The target is a site-specific integrase from Actinomycetes: MHDKRDEAVQVLIEEFLTSRATRKPSPHTQAAYRRDLVAVAALAAELATPPLPLDALSIEALSPRLMRAAFARFAADRAAASVGRAWSTWNGFFSFLVAEQVVAGNPMPAVGRPRAPLPVPKPLRGEDTPERL

The starting antibody Fv, with its heavy chain (HC) and light chain (LC) each numbered sequentially: VH: DVQLQESGPSLVKPSQTLSLTCSVTGDTRRVRLLSWIRKFPGNRLEYMGFVFYSGSTFYNPSLKSRISITRDTSKNQYYLDLNSVTTEDTATYYCANRLLEYWGQGTLVTVSA VL: DIVLTQSPATLSVTPGNSVSLSCRASQSVDTVLHWYQQKSHESPRLLIKYATYRVSGIPSRFSGSGSGTDFTLSINSVETEDFGMYFCQQSYDLPFTFGGGTKLEIK

The predicted pose of the binder on its target:
Amino acid sequence: MHDKRDEAVQVLIEEFLTSRATRKPSPHTQAAYRRDLVAVAALAAELATPPLPLDALSIEALSPRLMRAAFARFAADRAAASVGRAWSTWNGFFSFLVAEQVVAGNPMPAVGRPRAPLPVPKPLRGEDTPERL
Amino acid sequence: DVQLQESGPSLVKPSQTLSLTCSVTGDTRRVRLLSWIRKFPGNRLEYMGFVFYSGSTFYNPSLKSRISITRDTSKNQYYLDLNSVTTEDTATYYCANRLLEYWGQGTLVTVSA
Amino acid sequence: DIVLTQSPATLSVTPGNSVSLSCRASQSVDTVLHWYQQKSHESPRLLIKYATYRVSGIPSRFSGSGSGTDFTLSINSVETEDFGMYFCQQSYDLPFTFGGGTKLEIK
Repeated sequence: MHDKRDEAVQVLIEEFLTSRATRKPSPHTQAAYRRDLVAVAALAAELATPPLPLDALSIEALSPRLMRAAFARFAADRAAASVGRAWSTWNGFFSFLVAEQVVAGNPMPAVGRPRAPLPVPKPLRGEDTPERL
Repeated sequence: DVQLQESGPSLVKPSQTLSLTCSVTGDTRRVRLLSWIRKFPGNRLEYMGFVFYSGSTFYNPSLKSRISITRDTSKNQYYLDLNSVTTEDTATYYCANRLLEYWGQGTLVTVSA
Repeated sequence: DIVLTQSPATLSVTPGNSVSLSCRASQSVDTVLHWYQQKSHESPRLLIKYATYRVSGIPSRFSGSGSGTDFTLSINSVETEDFGMYFCQQSYDLPFTFGGGTKLEIK
């Protein structure tokens, strides 16, 4: 099949959400999926070369490089748990697209799941810190 | 550039199974989710259900498990079966893509003794 | 099921005048609401997707607005070819549903 100019990311997001709706998730859960998909897609559209309005962003534009950039920006002011949920939602979205033969592969493993900074154990501090501490 | 066309009988007797085919031509990859919709006398539209390319389906609960939607990927054909029909199933039946942007011409099915 | 209520049921208008058609949802559908035209003996034709986006090839006299529960289709300077039925449809939640329609007829 030739170039599919109508393969807009927004349309594919709604197809994915339709697929998830058959599992009868709560309206809150579906709204959260939509919010995470749209938020990262909007950042990808802003970071595309040239920048695009979201409704013009095609699925072919979502390379691993662009997805890494979009997730890095999405993560800049959000908690790690929120970024992890968005990553899982996007991974599910691309898995759906692979299963429906829209794309050949899922780029999300190349993006990498964001990790919370490891807590640094605070030693007992100061000049009084025991040698063993 | 996608075309959809419904085919099947125009008259079905009560208690029989209504069986329709939707044939898709042109850019068939644009039909990843195929929907069936019907329009009753009096202009009421009802979304009946869909099938994804993968074979996953949704059926409107209003049809109470009487409905089956299937596909044959080698023929680019989609099928609607509606079991145990009554005169209240008399309607024009359409197939359409997911966003309902591309519609078939519609086929009137009358359920009558 | 999300109920879509369209009003008025019938709208009589002289060509050249402008009209607004209303669609109200029983619960929020965000912007996932679409508008169709259906003329006699034709299949439905998509006019507006996602509340406000006019489909390619649809005349600019058609426009949509709204979000949440209240939506409007506006037709500026109605032409004789515009007469027919208009339906709203939501694809926010399953089952997808249609409004009861507004008949636009010549005054």

All structures here are computed, and every verdict on binding is a prediction drawn from them, not a measurement.

## Round 1: HC F52Y

If HC F52Y goes into CDR-H2, is the modelled complex more or less stable? Less stable.

Phenylalanine rests against target S19, F96 and E100. Tyrosine keeps those contacts and adds hydrogen bonds to the backbone of target E15 and S19. Burying its hydroxyl may cost more than those bonds repay. The starting design remains the running best.

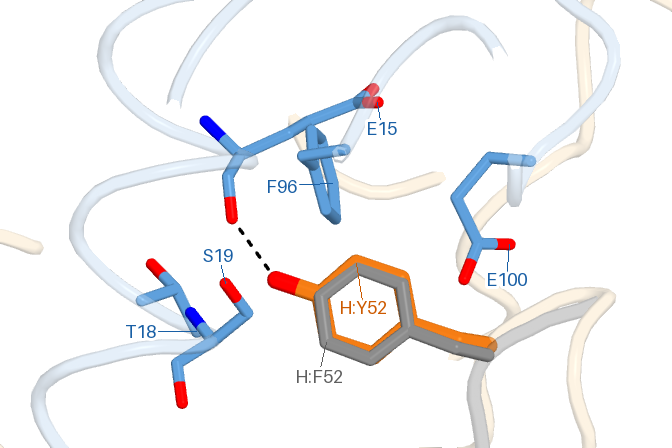
HC F52Y, with the old side chain gray, the new one orange, and target E15, T18, S19, F96 and E100 blue. These views use one predicted model apiece and draw its polar contacts as dashes; a bond that most other predictions lack is treated as absent in the text.

## Round 2: HC R32Y

Is the antibody predicted to bind better with HC R32Y in CDR-H1? No, worse.

Arginine forms salt bridges with target E7 and E15 and touches V102. Tyrosine spreads across target R5, E7, L12, E15 and V102 but has no charge to offer the glutamates. Broader contact apparently cannot replace charge pairing, and arginine stays.

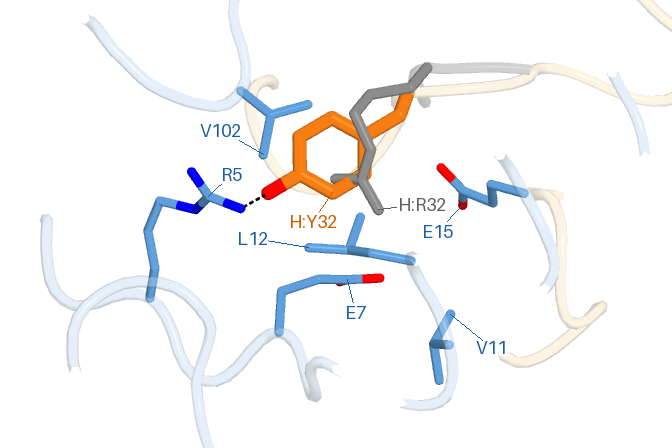
HC R32Y among target R5, E7, V11, L12, E15 and V102.

## Round 3: LC D30S

Does LC D30S in CDR-L1 push the computed affinity up or down? Neither direction, it seems.

Aspartate only grazes target R34, and serine makes no lasting contact, so there is probably little to lose. The substitution is set aside.

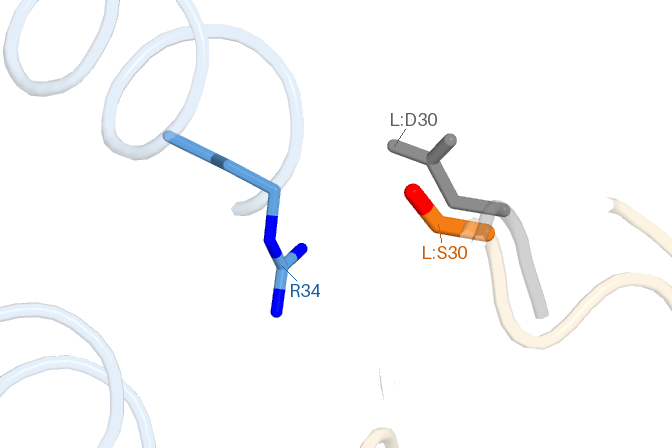
LC D30S with target R34.

## Round 4: HC S56I

Would HC S56I in CDR-H2 tighten or loosen the predicted grip? Tighten it, by a large margin.

Serine has no consistent partner, while isoleucine brushes S19 and T22 on a target helix. A branched nonpolar side chain may help cover that surface, but such light contact does not explain so large a gain. HC I56 enters the running best.

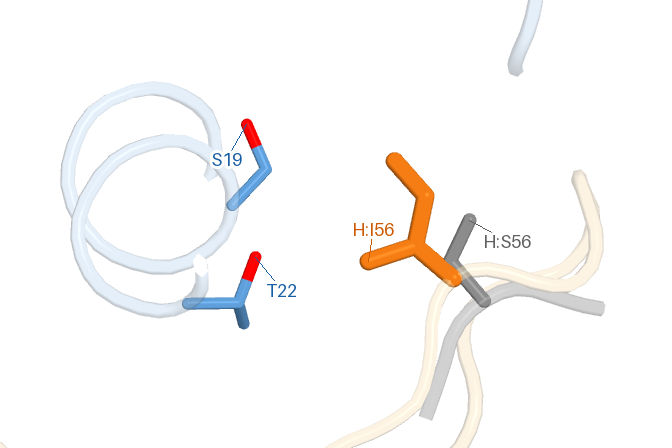
HC S56I with target S19 and T22.

## Round 5: LC V32I

With LC V32I in CDR-L1, should we expect a more or less stable complex? About equally stable.

Both side chains skim target E14 and R34, and elsewhere HC R98 gains contact with target E14. The extra carbon seems to find nothing useful to fill, so valine stays.

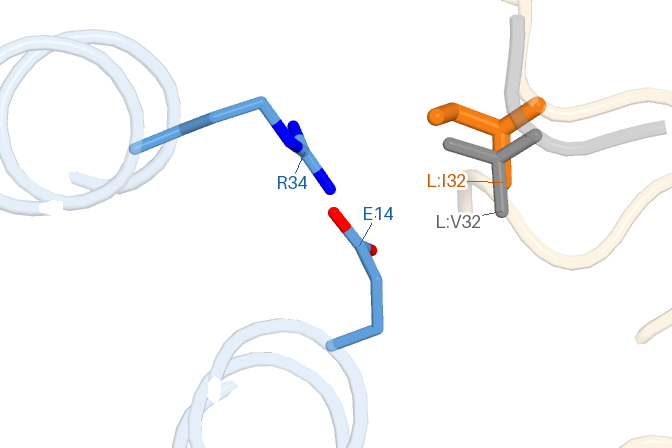
LC V32I beside target E14 and R34.

## Round 6: LC S56D

Does LC S56D in CDR-L2 improve predicted binding? No, it is about the same.

Serine does not engage the target, and aspartate puts a negative charge near target D3. Like charges repel, but water may screen them at this peripheral site. Serine is retained.

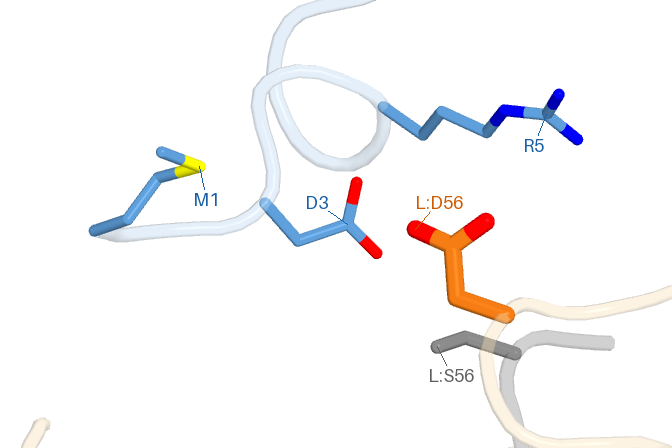
LC S56D with target M1, D3 and R5.

## Round 7: LC Y92E

Which way does LC Y92E in CDR-L3 move the modelled affinity? Neither way, apparently.

Tyrosine lies against target R34. Glutamate could in principle pair with that arginine, but it settles on no partner, and LC F96 loses contact with target T18. The contacts do not explain why these losses cost so little. Tyrosine stays.

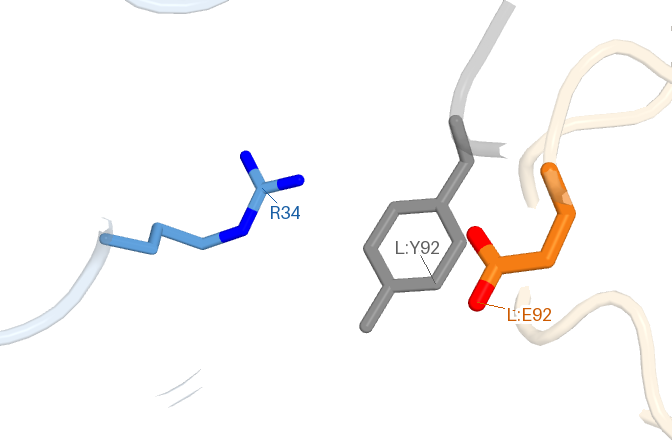
LC Y92E with target R34.

## Round 8: LC D30E

Would LC D30E tighten or loosen the computed hold on the target? Neither, likely.

The longer glutamate turns aspartate's glancing contact with target R34 into a salt bridge, and HC R32 picks up target D6. An exposed ion pair often barely repays the water it displaces, which may be why aspartate, serine and glutamate fare alike here. The running best is unchanged.

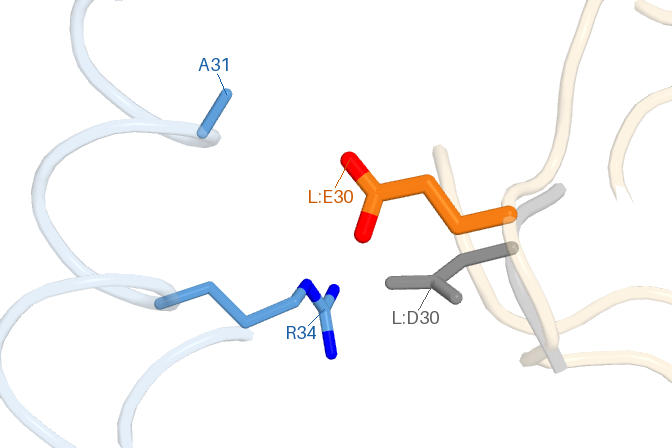
LC D30E near target A31 and R34.

## Round 9: HC Y53S

If CDR-H2 takes HC Y53S, does the predicted complex gain or lose stability? It loses stability.

Tyrosine lies along target E100 and Q101, hydrogen bonding to Q101 and, through its own backbone, to E100. Serine offers only a hydrogen bond to target E100, and neighbouring HC S54 loses its backbone bond to that residue.

A new salt bridge from HC R29 to target D3 does not compensate, nor do contacts from HC L33 to target T18 and HC R98 to target V11. The small side chain may leave the loop less well seated. Tyrosine is kept.

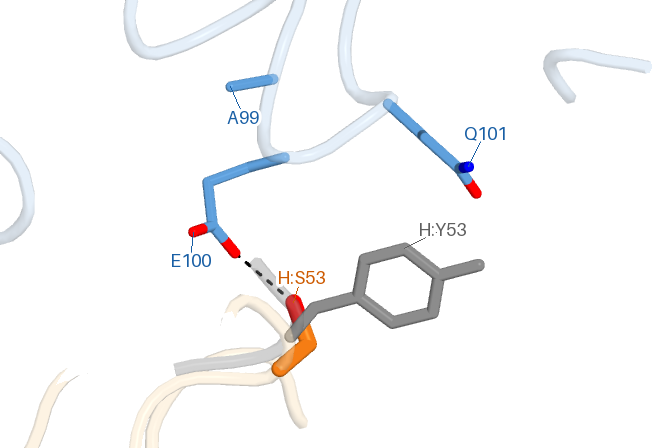
HC Y53S beside target A99, E100 and Q101.

## Round 10: LC Y50F

Is binding expected to be better with LC Y50F in CDR-L2? Yes, better.

Tyrosine leans on target E14, whereas phenylalanine covers Q10, V11 and E14 along the same helix. LC Y53 also reaches target Q10. Removing the hydroxyl plausibly lets the ring settle against valine and the nonpolar stems of its neighbours. LC F50 joins HC I56 in the running best.

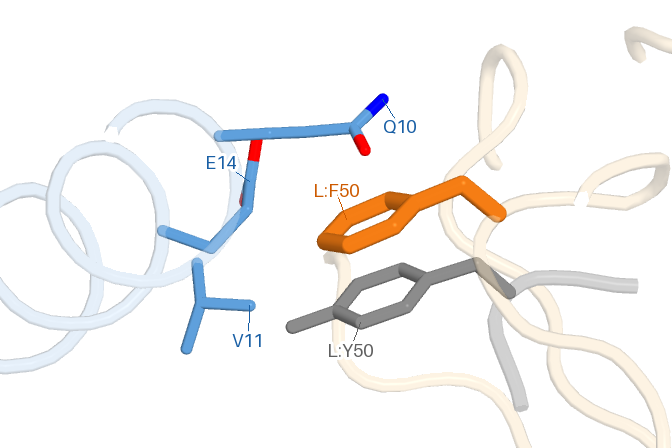
LC Y50F with target Q10, V11 and E14.

## Round 11: HC R98N

Would you say HC R98N in CDR-H3 pushes the predicted affinity up or down? Up.

Arginine, which touches target E15 in the starting design, lies against target D6 in the running best, forming a salt bridge and a hydrogen bond to its backbone. Asparagine gives these up and only brushes target E15. However, HC R32 and HC L99 now press against that glutamate, while LC Y53 loses target Q10.

The shorter side chain may make room for its neighbours to close on the helix. HC N98 is carried forward.

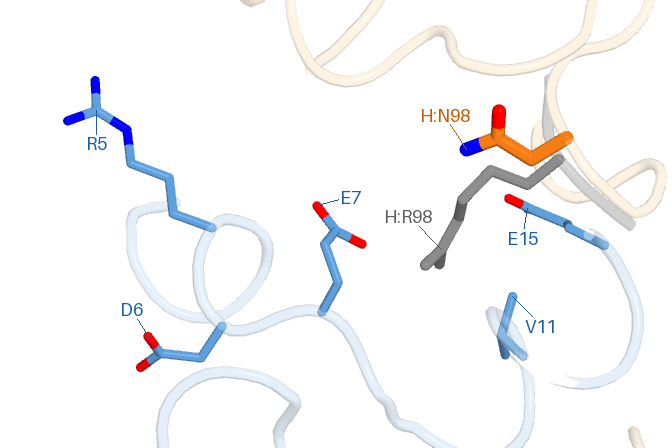
HC R98N among target R5, D6, E7, V11 and E15.

## Round 12: HC Y53K

Does HC Y53K tighten or loosen the modelled grip? Probably neither.

Lysine trades tyrosine's packing and hydrogen bonds at target E100 and Q101 for a faint touch on E100. HC R29 gains a salt bridge to target D3, and HC F52 loses contact with target E15 and T18.

The ring is therefore dispensable in this design. Lysine's length or charge may supply something serine lacks, although the running best has also changed since that round. Tyrosine remains.

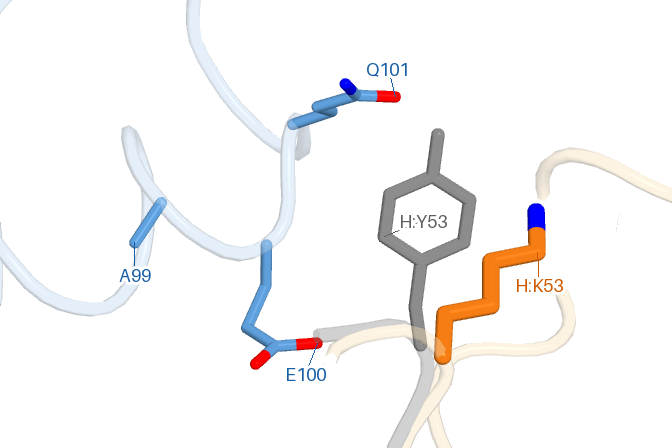
HC Y53K beside target A99, E100 and Q101.

## Round 13: HC D27G

Is the computed complex more or less stable with HC D27G in CDR-H1? About equally stable.

Neither residue holds on to the target. Nearby, HC R29 gains packing and a salt bridge with target D6, and HC R30 bonds to the backbone of target E100. Glycine's added flexibility might offset those gains. The substitution is not adopted.

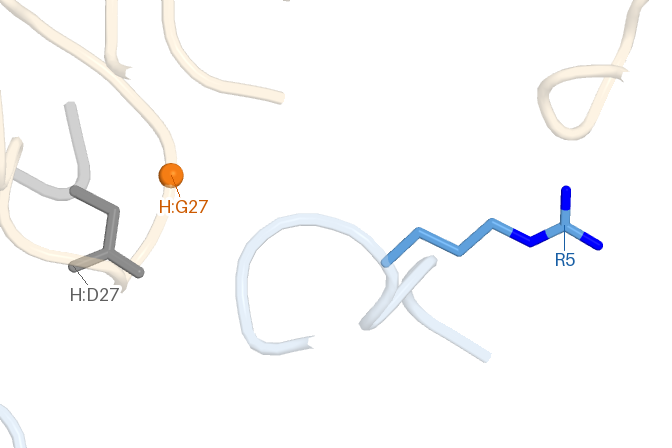
HC D27G with target R5.

## Round 14: HC I56S

Does returning to serine with HC I56S give better predicted binding? No, about the same.

Isoleucine sits against target T22, and serine lets go of it, while HC F52 loses target T18. The contacts do not explain why undoing a large gain costs so little. Perhaps LC F50 and HC N98 now make the interface less dependent on this position. Isoleucine stays in the running best.

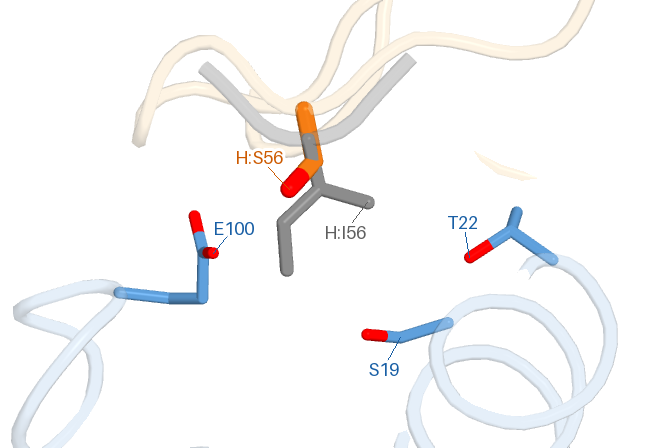
HC I56S with target S19, T22 and E100.

## Round 15: LC S91T

Does LC S91T in CDR-L3 raise or lower the expected affinity? Neither, it seems.

Serine and threonine both make marginal contact with target E14 and T18, so the added methyl appears to contribute little. Serine is kept.

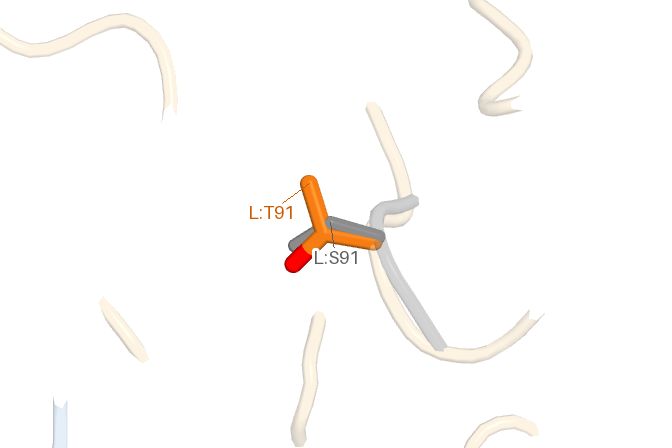
LC S91T, with no target residue near enough to be drawn.

## The resulting design

The overall best carries HC S56I, HC R98N and LC Y50F: VH: DVQLQESGPSLVKPSQTLSLTCSVTGDTRRVRLLSWIRKFPGNRLEYMGFVFYSGITFYNPSLKSRISITRDTSKNQYYLDLNSVTTEDTATYYCANNLLEYWGQGTLVTVSA VL: DIVLTQSPATLSVTPGNSVSLSCRASQSVDTVLHWYQQKSHESPRLLIKFATYRVSGIPSRFSGSGSGTDFTLSINSVETEDFGMYFCQQSYDLPFTFGGGTKLEIK

It is predicted to bind far better than the starting design, and its interface is modelled with confidence.

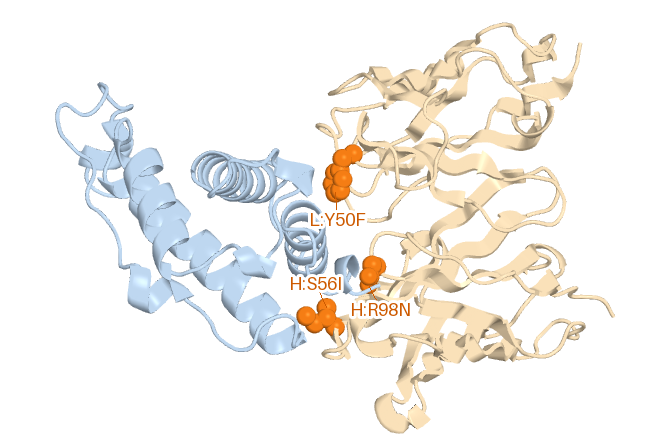
The whole final complex, with the target pale blue, the binder pale orange and the substituted side chains as orange spheres.

Along the target's helical surface from Q10 to T22, the predictions favor aromatic and aliphatic side chains. LC F50, LC V32 and HC L99 gather around target E14, while HC F50, HC F52, LC L94 and LC F96 cover the stretch from target T18 to T22. Phenylalanine is preferred to tyrosine at both HC 52 and LC 50. Isoleucine suits HC 56, though its benefit seems to depend on the rest of the design, and compact asparagine suits HC 98 better than arginine.

Around that core, the models favor a positive charge at HC 32 to meet target E15, and hydrogen bonds from HC Y53 and HC S54 to the target's E100 and Q101 region. Lysine is tolerated at HC 53.

The predictions argue against tyrosine at HC 32 or HC 52 and serine at HC 53. They also suggest little reward for adjusting peripheral charges near target D3 or R34, even when a new salt bridge forms.